Student: The target is a DUF1453 domain-containing protein from Enterobacterales.
Target sequence: MDMAHFLRETPVWVWIMLAFLLRRGFAALYDREMAIGRLFLLPVLFLVWGTYGVITETELAGVSLTMMAAGLFAGTALGYRLWRSLPPLRNTDNPGMIIRAGTPLTLGLIVIAFSMKFTLTSALYLQPGLRSTTSFCMLFGGVTGLVDGIFWGGTLRLYLPWYSKR
Starting binder sequence: PEEERRRIRRRIRRRIRRPIYAPILAQILYDAKNGIIDKDEAFIQGYDILMADDDDDDEAFVEFFIKYLLIQ

The two are predicted to dock like this:
Amino acid sequence: MDMAHFLRETPVWVWIMLAFLLRRGFAALYDREMAIGRLFLLPVLFLVWGTYGVITETELAGVSLTMMAAGLFAGTALGYRLWRSLPPLRNTDNPGMIIRAGTPLTLGLIVIAFSMKFTLTSALYLQPGLRSTTSFCMLFGGVTGLVDGIFWGGTLRLYLPWYSKR
Amino acid sequence: PEEERRRIRRRIRRRIRRPIYAPILAQILYDAKNGIIDKDEAFIQGYDILMADDDDDDEAFVEFFIKYLLIQ
Repeated sequence: MDMAHFLRETPVWVWIMLAFLLRRGFAALYDREMAIGRLFLLPVLFLVWGTYGVITETELAGVSLTMMAAGLFAGTALGYRLWRSLPPLRNTDNPGMIIRAGTPLTLGLIVIAFSMKFTLTSALYLQPGLRSTTSFCMLFGGVTGLVDGIFWGGTLRLYLPWYSKR
Repeated sequence: PEEERRRIRRRIRRRIRRPIYAPILAQILYDAKNGIIDKDEAFIQGYDILMADDDDDDEAFVEFFIKYLLIQ
């Protein structure tokens, strides 16, 4: 079975989510005014989507979730460092609104996150027995957690200095 | 200042529209869960409602997606 069959059997909502995420990534290339709470949109989305994936795609969910937690911590540290060089959030005249500096990092991470989820899911499609293998469950959870953690770390890198200077 | 006015109008529009759309989106999810409409069609309908070209609502769409995952 090849990749073309997997692509044709992919549900429509996956492609709609790709379009949505790409729109967010392209919007992130430019400086933009947003509500402070919007910083957490993607980290929360990927957390929920990733947890759903671990629970539904792996048979050793305990192992996968443990590795996801570990990946989340490591990814948060990595993401915090990756966003270190970006300008801090800027205040505006509107209460509760901030200006977030443009960066290609958000788009790049979205592409990496989707590619990783798609690769892992395609591997399960080609070899369904992997879902009960300890090594794959650890990999699935760890990678999912790592990618989501990078989003959380990047968000915290912007949020925490802003909150302390309020 | 014209961009700021557009952002303010969008925020006000979302406050007015979300209570109108909430029961419609809930019915779409209920229909999809019970097999009345196809699940792919349900997601397309929710996307069309929430992500109109000039008035997309990212937060509401993410909430809709999360609820959509829960009915799978």
Structures and binding changes alike are computed, each variant being judged by how well a structure prediction model rates its interface, and nothing here is measured. The starting design is the first incumbent. The first candidate carries two mutations, Arg14 to Tyr on the binder's helix 1 and Met51 to Phe in the loop before helix 3. Better, worse or tie?

Tutor: Worse, by prediction, so the incumbent stays. Arg14 sits near the target's Arg38, a like charge. Tyr14 removes that clash but finds no lasting contact of its own. Met51 rests on the target's Phe20, and so does Phe51. The contacts don't explain the loss.

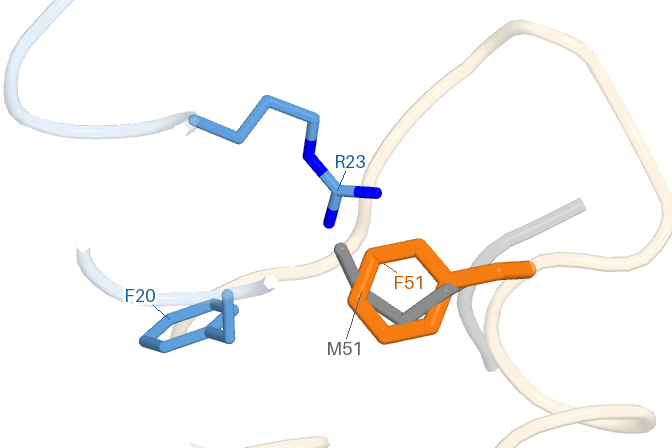
Met51 to Phe on the binder, with the old side chain in gray, the new one in orange and the target's Phe20 and Arg23 in blue. Throughout, dashed lines are the polar contacts of just the one model drawn; the text counts only contacts that most of the models share.

Student: Next, Phe61 to Tyr on helix 3 and Gln72 to Glu at the C-terminal end. Does this pair strengthen the binding?

Tutor: No, predicted binding gets far weaker, and the incumbent holds. Phe61 packs against the target's Met17 and Phe20, while Gln72 only grazes Trp13 and Tyr52. With both changed, the model can't place the binder reliably, so there are no new contacts to read. Tyr61's polar hydroxyl may suit that greasy patch poorly, but the pair isn't separated.

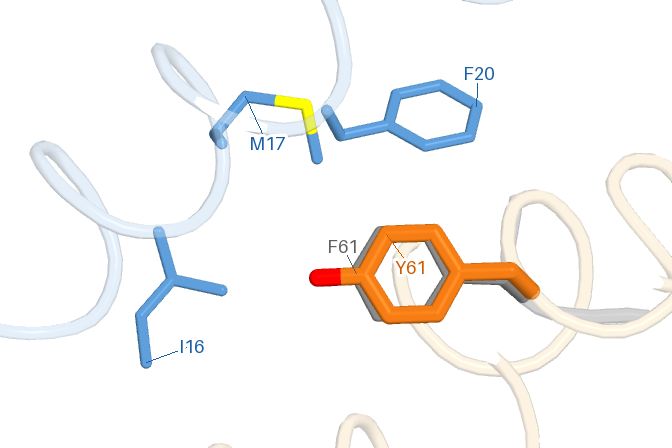
Phe61 to Tyr on the binder, beside the target's Ile16, Met17 and Phe20.

Student: Now Glu4 to Tyr on helix 1 with Leu69 to Val near the end of helix 3. Stronger or weaker?

Tutor: Weaker, the model predicts, so neither mutation is kept. Leu69 covers the target's Trp13, Trp49 and Tyr52, and Val69 keeps only Tyr52. Tyr4 does gain a firmer contact with Asn94. Elsewhere, Asp56 loses its salt bridge with Arg24 and Val62 loses Leu45. The shorter Val probably fills less of the space between the aromatics.

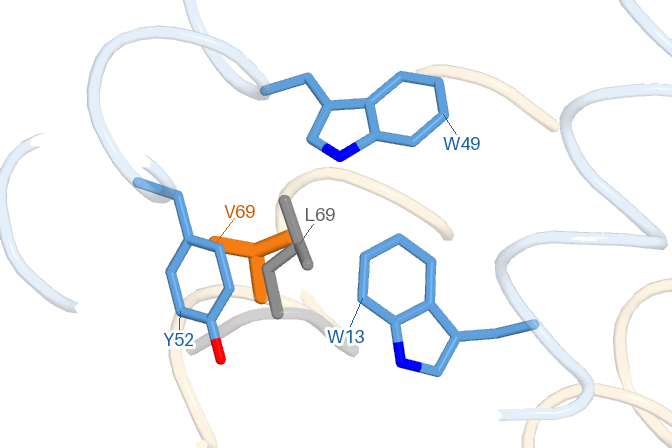
Leu69 to Val on the binder, beside the target's Trp13, Trp49 and Tyr52.

Student: How would you tag Asp40 to Ile on helix 2 plus Phe65 to Met in the middle of helix 3?

Tutor: Worse, and by a large predicted margin; the incumbent stays. Asp40 touches the target's Val12, but Ile40 has no steady contact. Phe65 packs on Trp13, Met17, Leu45 and Trp49. Met65 loses both tryptophans, though it picks up Phe20. The whole pose shifts, and Tyr47 drops its hydrogen bond to Arg23. Losing the ring at 65 may matter, but the blame can't be divided.

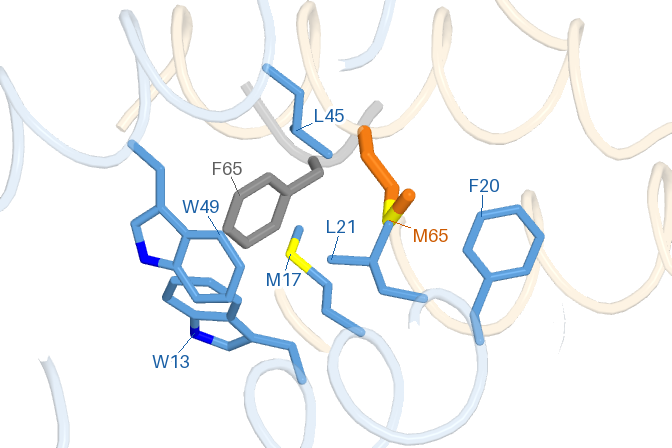
Phe65 to Met on the binder, beside the target's Trp13, Met17, Phe20, Leu21, Leu45 and Trp49.

Student: Does Phe65 to Leu, joined by Leu69 to Met one turn further along helix 3, strengthen binding?

Tutor: No, it is expected to weaken it, so the incumbent remains. Leu65 keeps Trp13, Met17 and Leu45 but loses Trp49. Met69 holds both tryptophans and loses Tyr52. On helix 2, Phe43 lets go of Met17, Ile44 of Val12, and Tyr47 of its hydrogen bond to Arg23. Leu65 is smaller than Phe and has no ring, which is a plausible part of the loss.

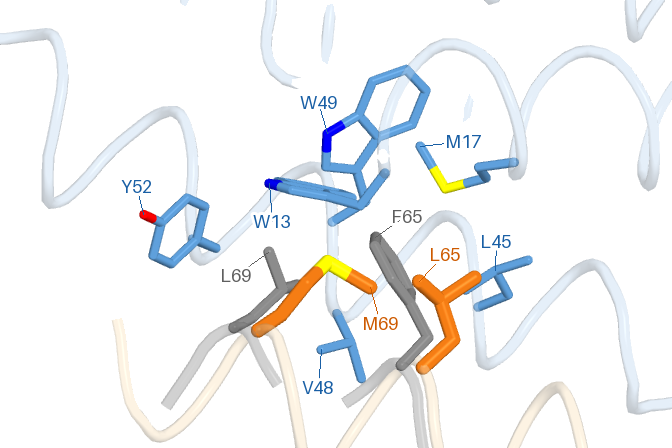
Phe65 to Leu and Leu69 to Met on the binder, beside the target's Trp13, Met17, Leu45, Val48, Trp49 and Tyr52.

Student: Two neighbors on helix 3 next: Phe61 to Trp and Val62 to Ala. Stronger or weaker?

Tutor: Weaker, as predicted, and the incumbent is unchanged. Trp61 keeps Met17 and Phe20 and adds Ile16. Val62 packs on Phe20, Leu41 and Leu45, whereas Ala62 only brushes the two leucines. Ala62 is probably too small to cover that greasy surface, though Trp61 can't be cleared.

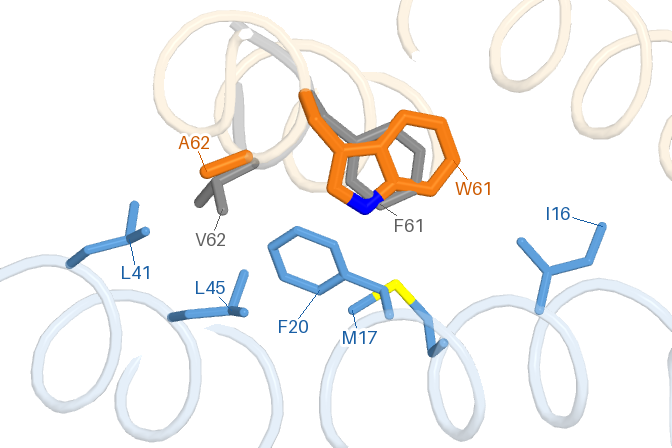
Phe61 to Trp and Val62 to Ala on the binder, beside the target's Ile16, Met17, Phe20, Leu41 and Leu45.

Student: Then Glu4 to Ser, with Tyr68 to Lys on helix 3. Better, worse or tie?

Tutor: Far worse in the prediction; the incumbent stays. Lys68 still lies against the target's Trp13, as Tyr68 does, yet the pose shifts. Arg7 leaves Glu33, Asp40 leaves Val12 and Phe43 leaves Trp13, while Leu29 and Ala42 gain contacts. Glu4 only grazes Asn94 to begin with, and Ser4 loses even that. A charged chain is likely a poor stand-in for an aromatic ring against Trp13.

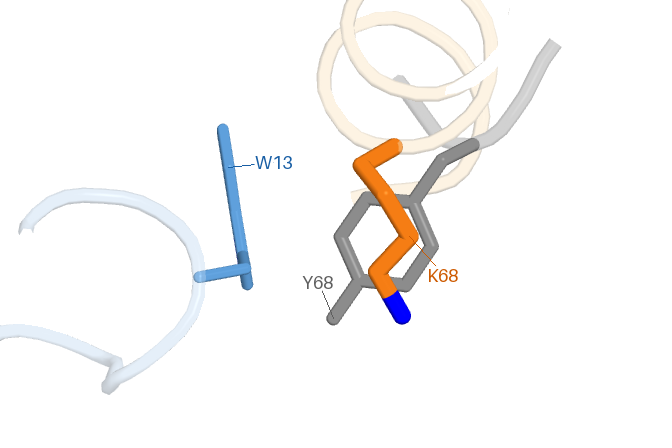
Tyr68 to Lys on the binder, beside the target's Trp13.

Student: Does Glu4 to Ser, this time with Phe61 to Val, strengthen binding?

Tutor: No, predicted binding stays about the same, so the incumbent is kept. Val61 holds Phe20 but loses Met17, and Ser4 grazes Asn94 much as Glu4 does. Tyr47 loses its hydrogen bond to Arg23 and Met51 loses Phe20, while Gln72 gains Tyr52. Val61 is smaller but still greasy, which may be why the change is tolerated.

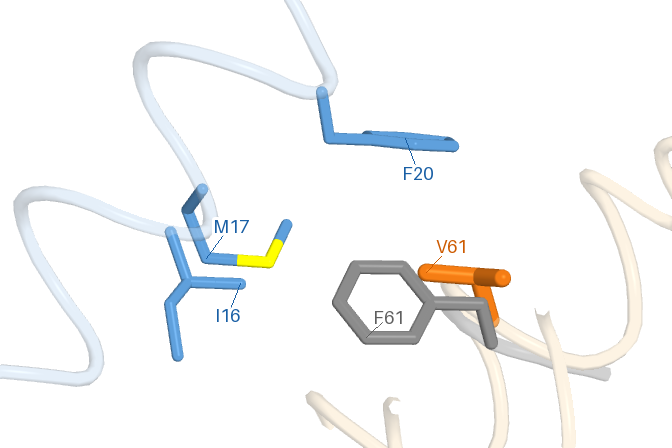
Phe61 to Val on the binder, beside the target's Ile16, Met17 and Phe20.

Student: Tyr68 to Trp with Leu69 to Met, adjacent on helix 3: stronger or weaker?

Tutor: Weaker, by prediction, and the incumbent stands. Trp68 packs on the target's Trp13 just as Tyr68 does. Met69 keeps Trp49 and Tyr52 but loses Trp13. On helix 2, Asp40 loses Val12 and Tyr47 its hydrogen bond to Arg23. The contacts don't show which mutation costs more.

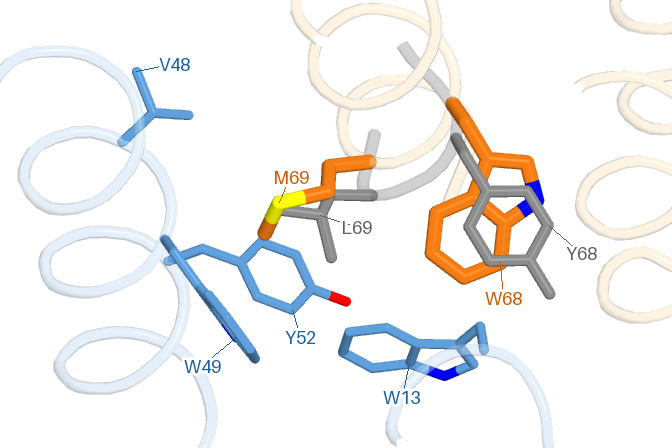
Tyr68 to Trp and Leu69 to Met on the binder, beside the target's Trp13, Val48, Trp49 and Tyr52.

Student: What tag goes to Asp58 to Tyr, at the start of helix 3, together with Phe65 to Tyr?

Tutor: Worse, with a large predicted drop, so the incumbent stays. Asp58 forms salt bridges with the target's Arg24 and Arg38. Tyr58 packs on Gly37, Arg38 and Leu41 and hydrogen-bonds to Arg38's backbone, but loses Arg24 and Phe20. Nearby, Glu59 loses its own salt bridge with Arg38. Tyr65 trades Trp49 for Val48. The bulk of Tyr58 may be what disturbs this charged corner, though Tyr65 could share the blame.

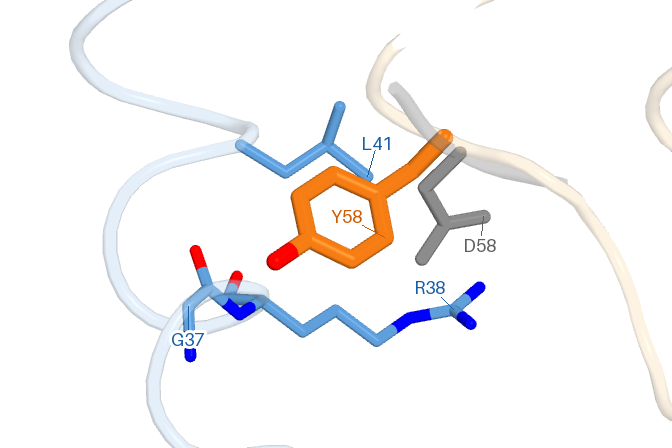
Asp58 to Tyr, with the old binder laid onto the new pose, beside the target's Gly37, Arg38 and Leu41.

Student: Does Arg11 to Lys on helix 1, with Asp58 to Asn, strengthen binding?

Tutor: No, it is predicted to stay about equal, and the incumbent is retained. Asn58 has no charge, so both salt bridges go. It still packs on Phe20, Arg24 and Arg38, and it hydrogen-bonds to Arg24. Lys11 loses Arg11's contact with Met97. Asn is close to Asp in size and still polar, which may make up for the missing charge.

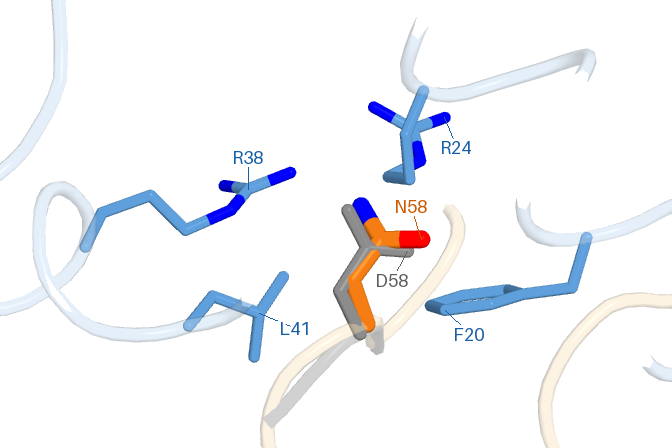
Asp58 to Asn on the binder, beside the target's Phe20, Arg24, Arg38 and Leu41.

Student: Val62 to Leu and Phe65 to Leu, both on helix 3. Stronger or weaker?

Tutor: Much weaker, in the model's view; the incumbent stays. Leu62 keeps Leu41 and Leu45 but swaps Phe20 for Val44. Leu65 retains only Met17 of Phe65's four contacts. Leu69 also loses Trp49, and Tyr47 its hydrogen bond to Arg23. Leu65 probably lacks the size to reach across the tryptophans, but Leu62 changes the packing too.

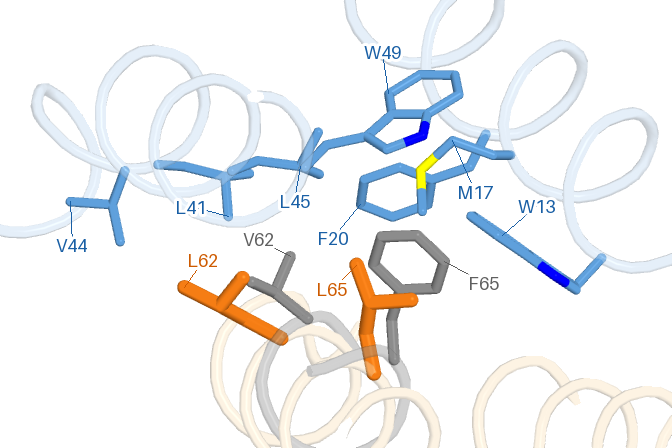
Val62 to Leu and Phe65 to Leu on the binder, beside the target's Trp13, Met17, Phe20, Leu41, Val44, Leu45 and Trp49.

Student: How about Tyr47 to Phe on helix 2 with Leu69 to Ala? Better, worse or tie?

Tutor: Far worse, the model predicts, so the incumbent holds. Phe47 still packs on Ile16, but without the hydroxyl it can't hydrogen-bond to the target's Arg23. Ala69 barely reaches Val48 and Tyr52 and loses both tryptophans. Ala69 is likely too small for the site, and the lost hydrogen bond may add to the damage.

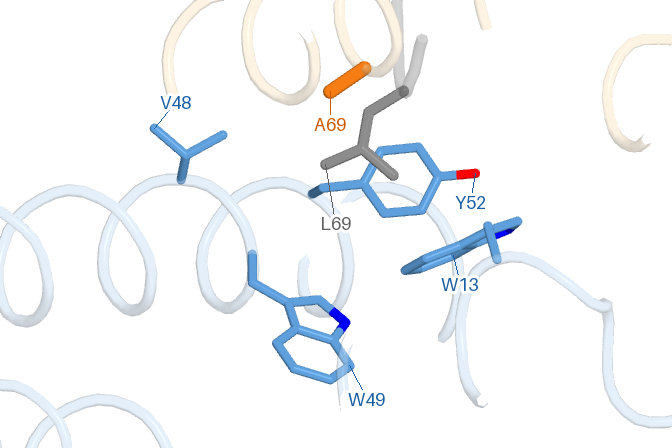
Leu69 to Ala on the binder, beside the target's Trp13, Val48, Trp49 and Tyr52.

Student: Does Glu3 to Ser, near the N-terminus, with Phe43 to Met on helix 2, strengthen binding?

Tutor: Yes, predicted binding is stronger, and this candidate becomes the incumbent. Residue 3 has no steady contact before or after. Met43 keeps Trp13 and Ile16 but gives up Met17. Around it, Tyr47 now also packs on Phe20, and Met51 packs on Arg23 and hydrogen-bonds to it through its backbone. Met's flexible chain may suit this spot better than a rigid ring, though the pair is untested apart.

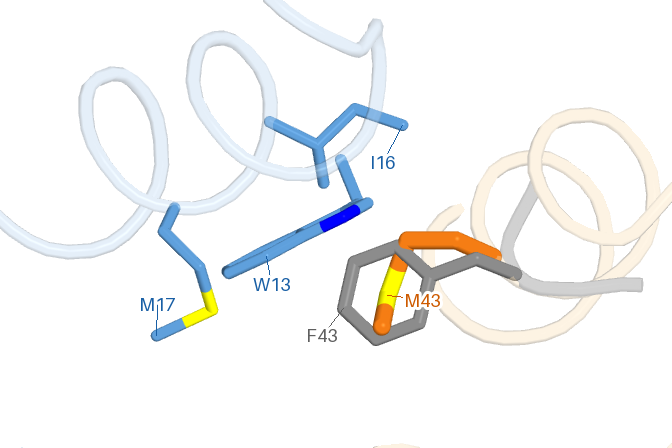
Phe43 to Met on the binder, beside the target's Trp13, Ile16 and Met17.

Student: On top of Ser3 and Met43, take Glu4 to Pro and Tyr68 to Trp. Stronger or weaker?

Tutor: Stronger, by prediction, so both join the incumbent. Glu4 gives up a hydrogen bond to Asn94, and Pro4 has no steady contact. Trp68 stays on Trp13. Asp40's side chain now hydrogen-bonds to Trp13's backbone, and Met43 regains Met17. Trp68's larger ring may offer more surface to Trp13, but it also appears in the weaker candidate with Met69, so it can't take sole credit.

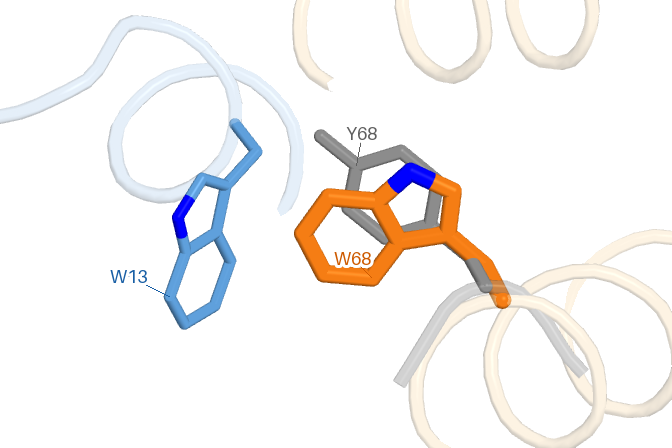
Tyr68 to Trp on the binder, beside the target's Trp13.

Student: Now Arg7 to His on helix 1 and Pro19 to Glu at that helix's far end. Which tag?

Tutor: Better, in the prediction, and this is the new incumbent. Arg7 gives up a salt bridge with the target's Glu33, while His7 packs on Asn94 and Met97. Residue 19 touches nothing in either form. The N-terminal tail now engages: Pro1 packs on Ile99, and Glu2's backbone hydrogen-bonds to Glu33. Those new contacts may outweigh the lost salt bridge.

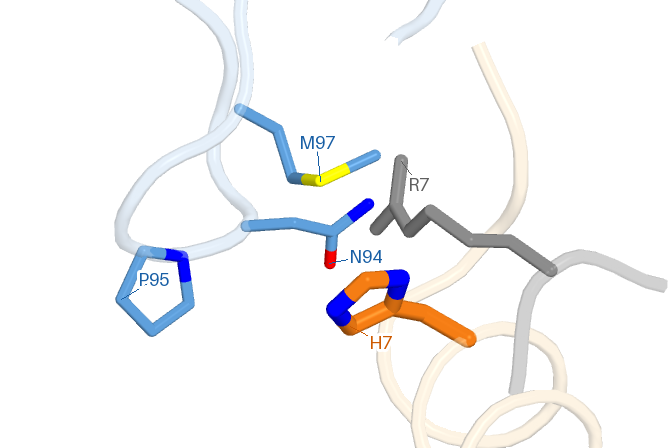
Arg7 to His, with the old binder laid onto the new pose, beside the target's Asn94, Pro95 and Met97.

Student: Does Glu59 to Ala, with Phe65 to Met, both on helix 3, strengthen binding?

Tutor: No, it is predicted to weaken it, so the incumbent stays. Glu59 forms a salt bridge with the target's Arg38, and uncharged Ala59 only grazes that residue. Met65 again loses both tryptophans and gains Phe20. Met43 and Phe61 also lose Met17. Either loss could plausibly hurt, and the pair doesn't say which dominates.

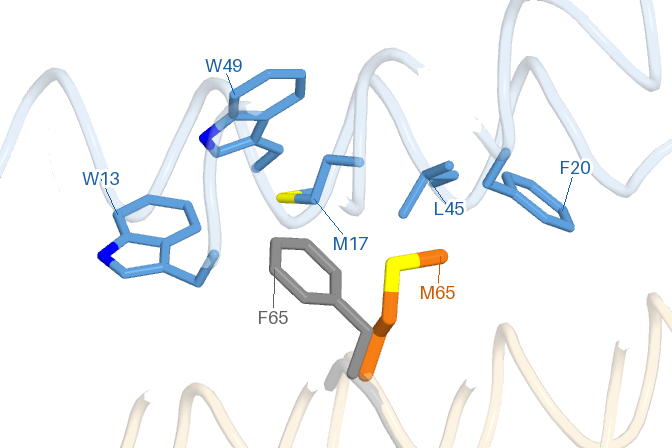
Phe65 to Met on the binder, beside the target's Trp13, Met17, Phe20, Leu45 and Trp49.

Student: And Glu2 to Ile in the N-terminal tail with Tyr47 to Ala: stronger or weaker?

Tutor: Far weaker, as modelled, and the incumbent is unchanged. Ile2 loses the backbone hydrogen bonds to Glu33 and Asn94, and Pro1 comes off Ile99. Ala47 keeps Ile16 but loses Phe20 and the hydrogen bond to Arg23. Ala47 has neither the ring nor the hydroxyl, a likely part of the loss, with the tail perhaps adding to it.

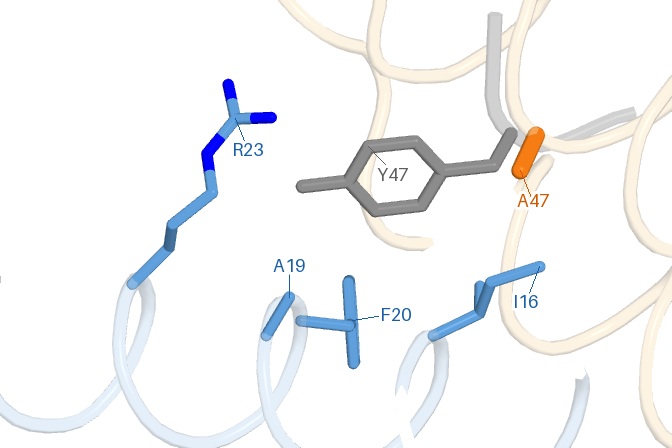
Tyr47 to Ala on the binder, beside the target's Ile16, Ala19, Phe20 and Arg23.

Student: So which design ends up on top?

Tutor: The incumbent with Ser3, Pro4, His7, Glu19, Met43 and Trp68, which is predicted to bind far better than the starting design.
Final binder sequence: PESPRRHIRRRIRRRIRREIYAPILAQILYDAKNGIIDKDEAMIQGYDILMADDDDDDEAFVEFFIKWLLIQ

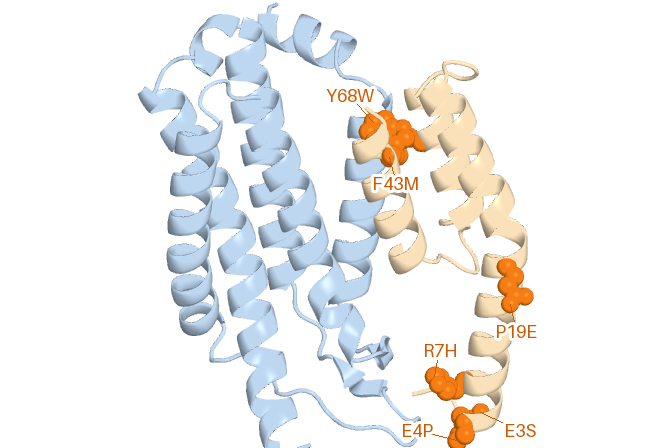
The whole final complex, with the target in pale blue, the binder in pale orange and the side chains that differ from the start as orange spheres.

Student: What does this target want from a binder, then?

Tutor: The predictions favor a greasy helix 3 with charged residues at its start. Position 65 wants Phe against Trp13, Met17, Leu45 and Trp49: every candidate with Leu, Met or Tyr there is predicted weaker, though always alongside another mutation. Position 69 favors Leu over Val, Met or Ala, and 62 favors Val over Ala or Leu, with the same caution. Position 61 seems to accept Val about as well as Phe, while the Tyr candidate does badly. At 68, an aromatic facing Trp13 looks safer than Lys.

Around the target's Arg23, Arg24 and Arg38, polar or acidic side chains fit. Asp58 can apparently become Asn, but bulky Tyr there is a risk, and Glu59 is worth keeping. On helix 2, Tyr47 both packs and hydrogen-bonds, so keep its ring and its hydroxyl; Met does well at 43. At the N-terminal end, His7 and a tail lying near Glu33, Asn94 and Ile99 accompany a predicted gain. Above all, avoid shrinking the side chains that cover Trp13 and Trp49.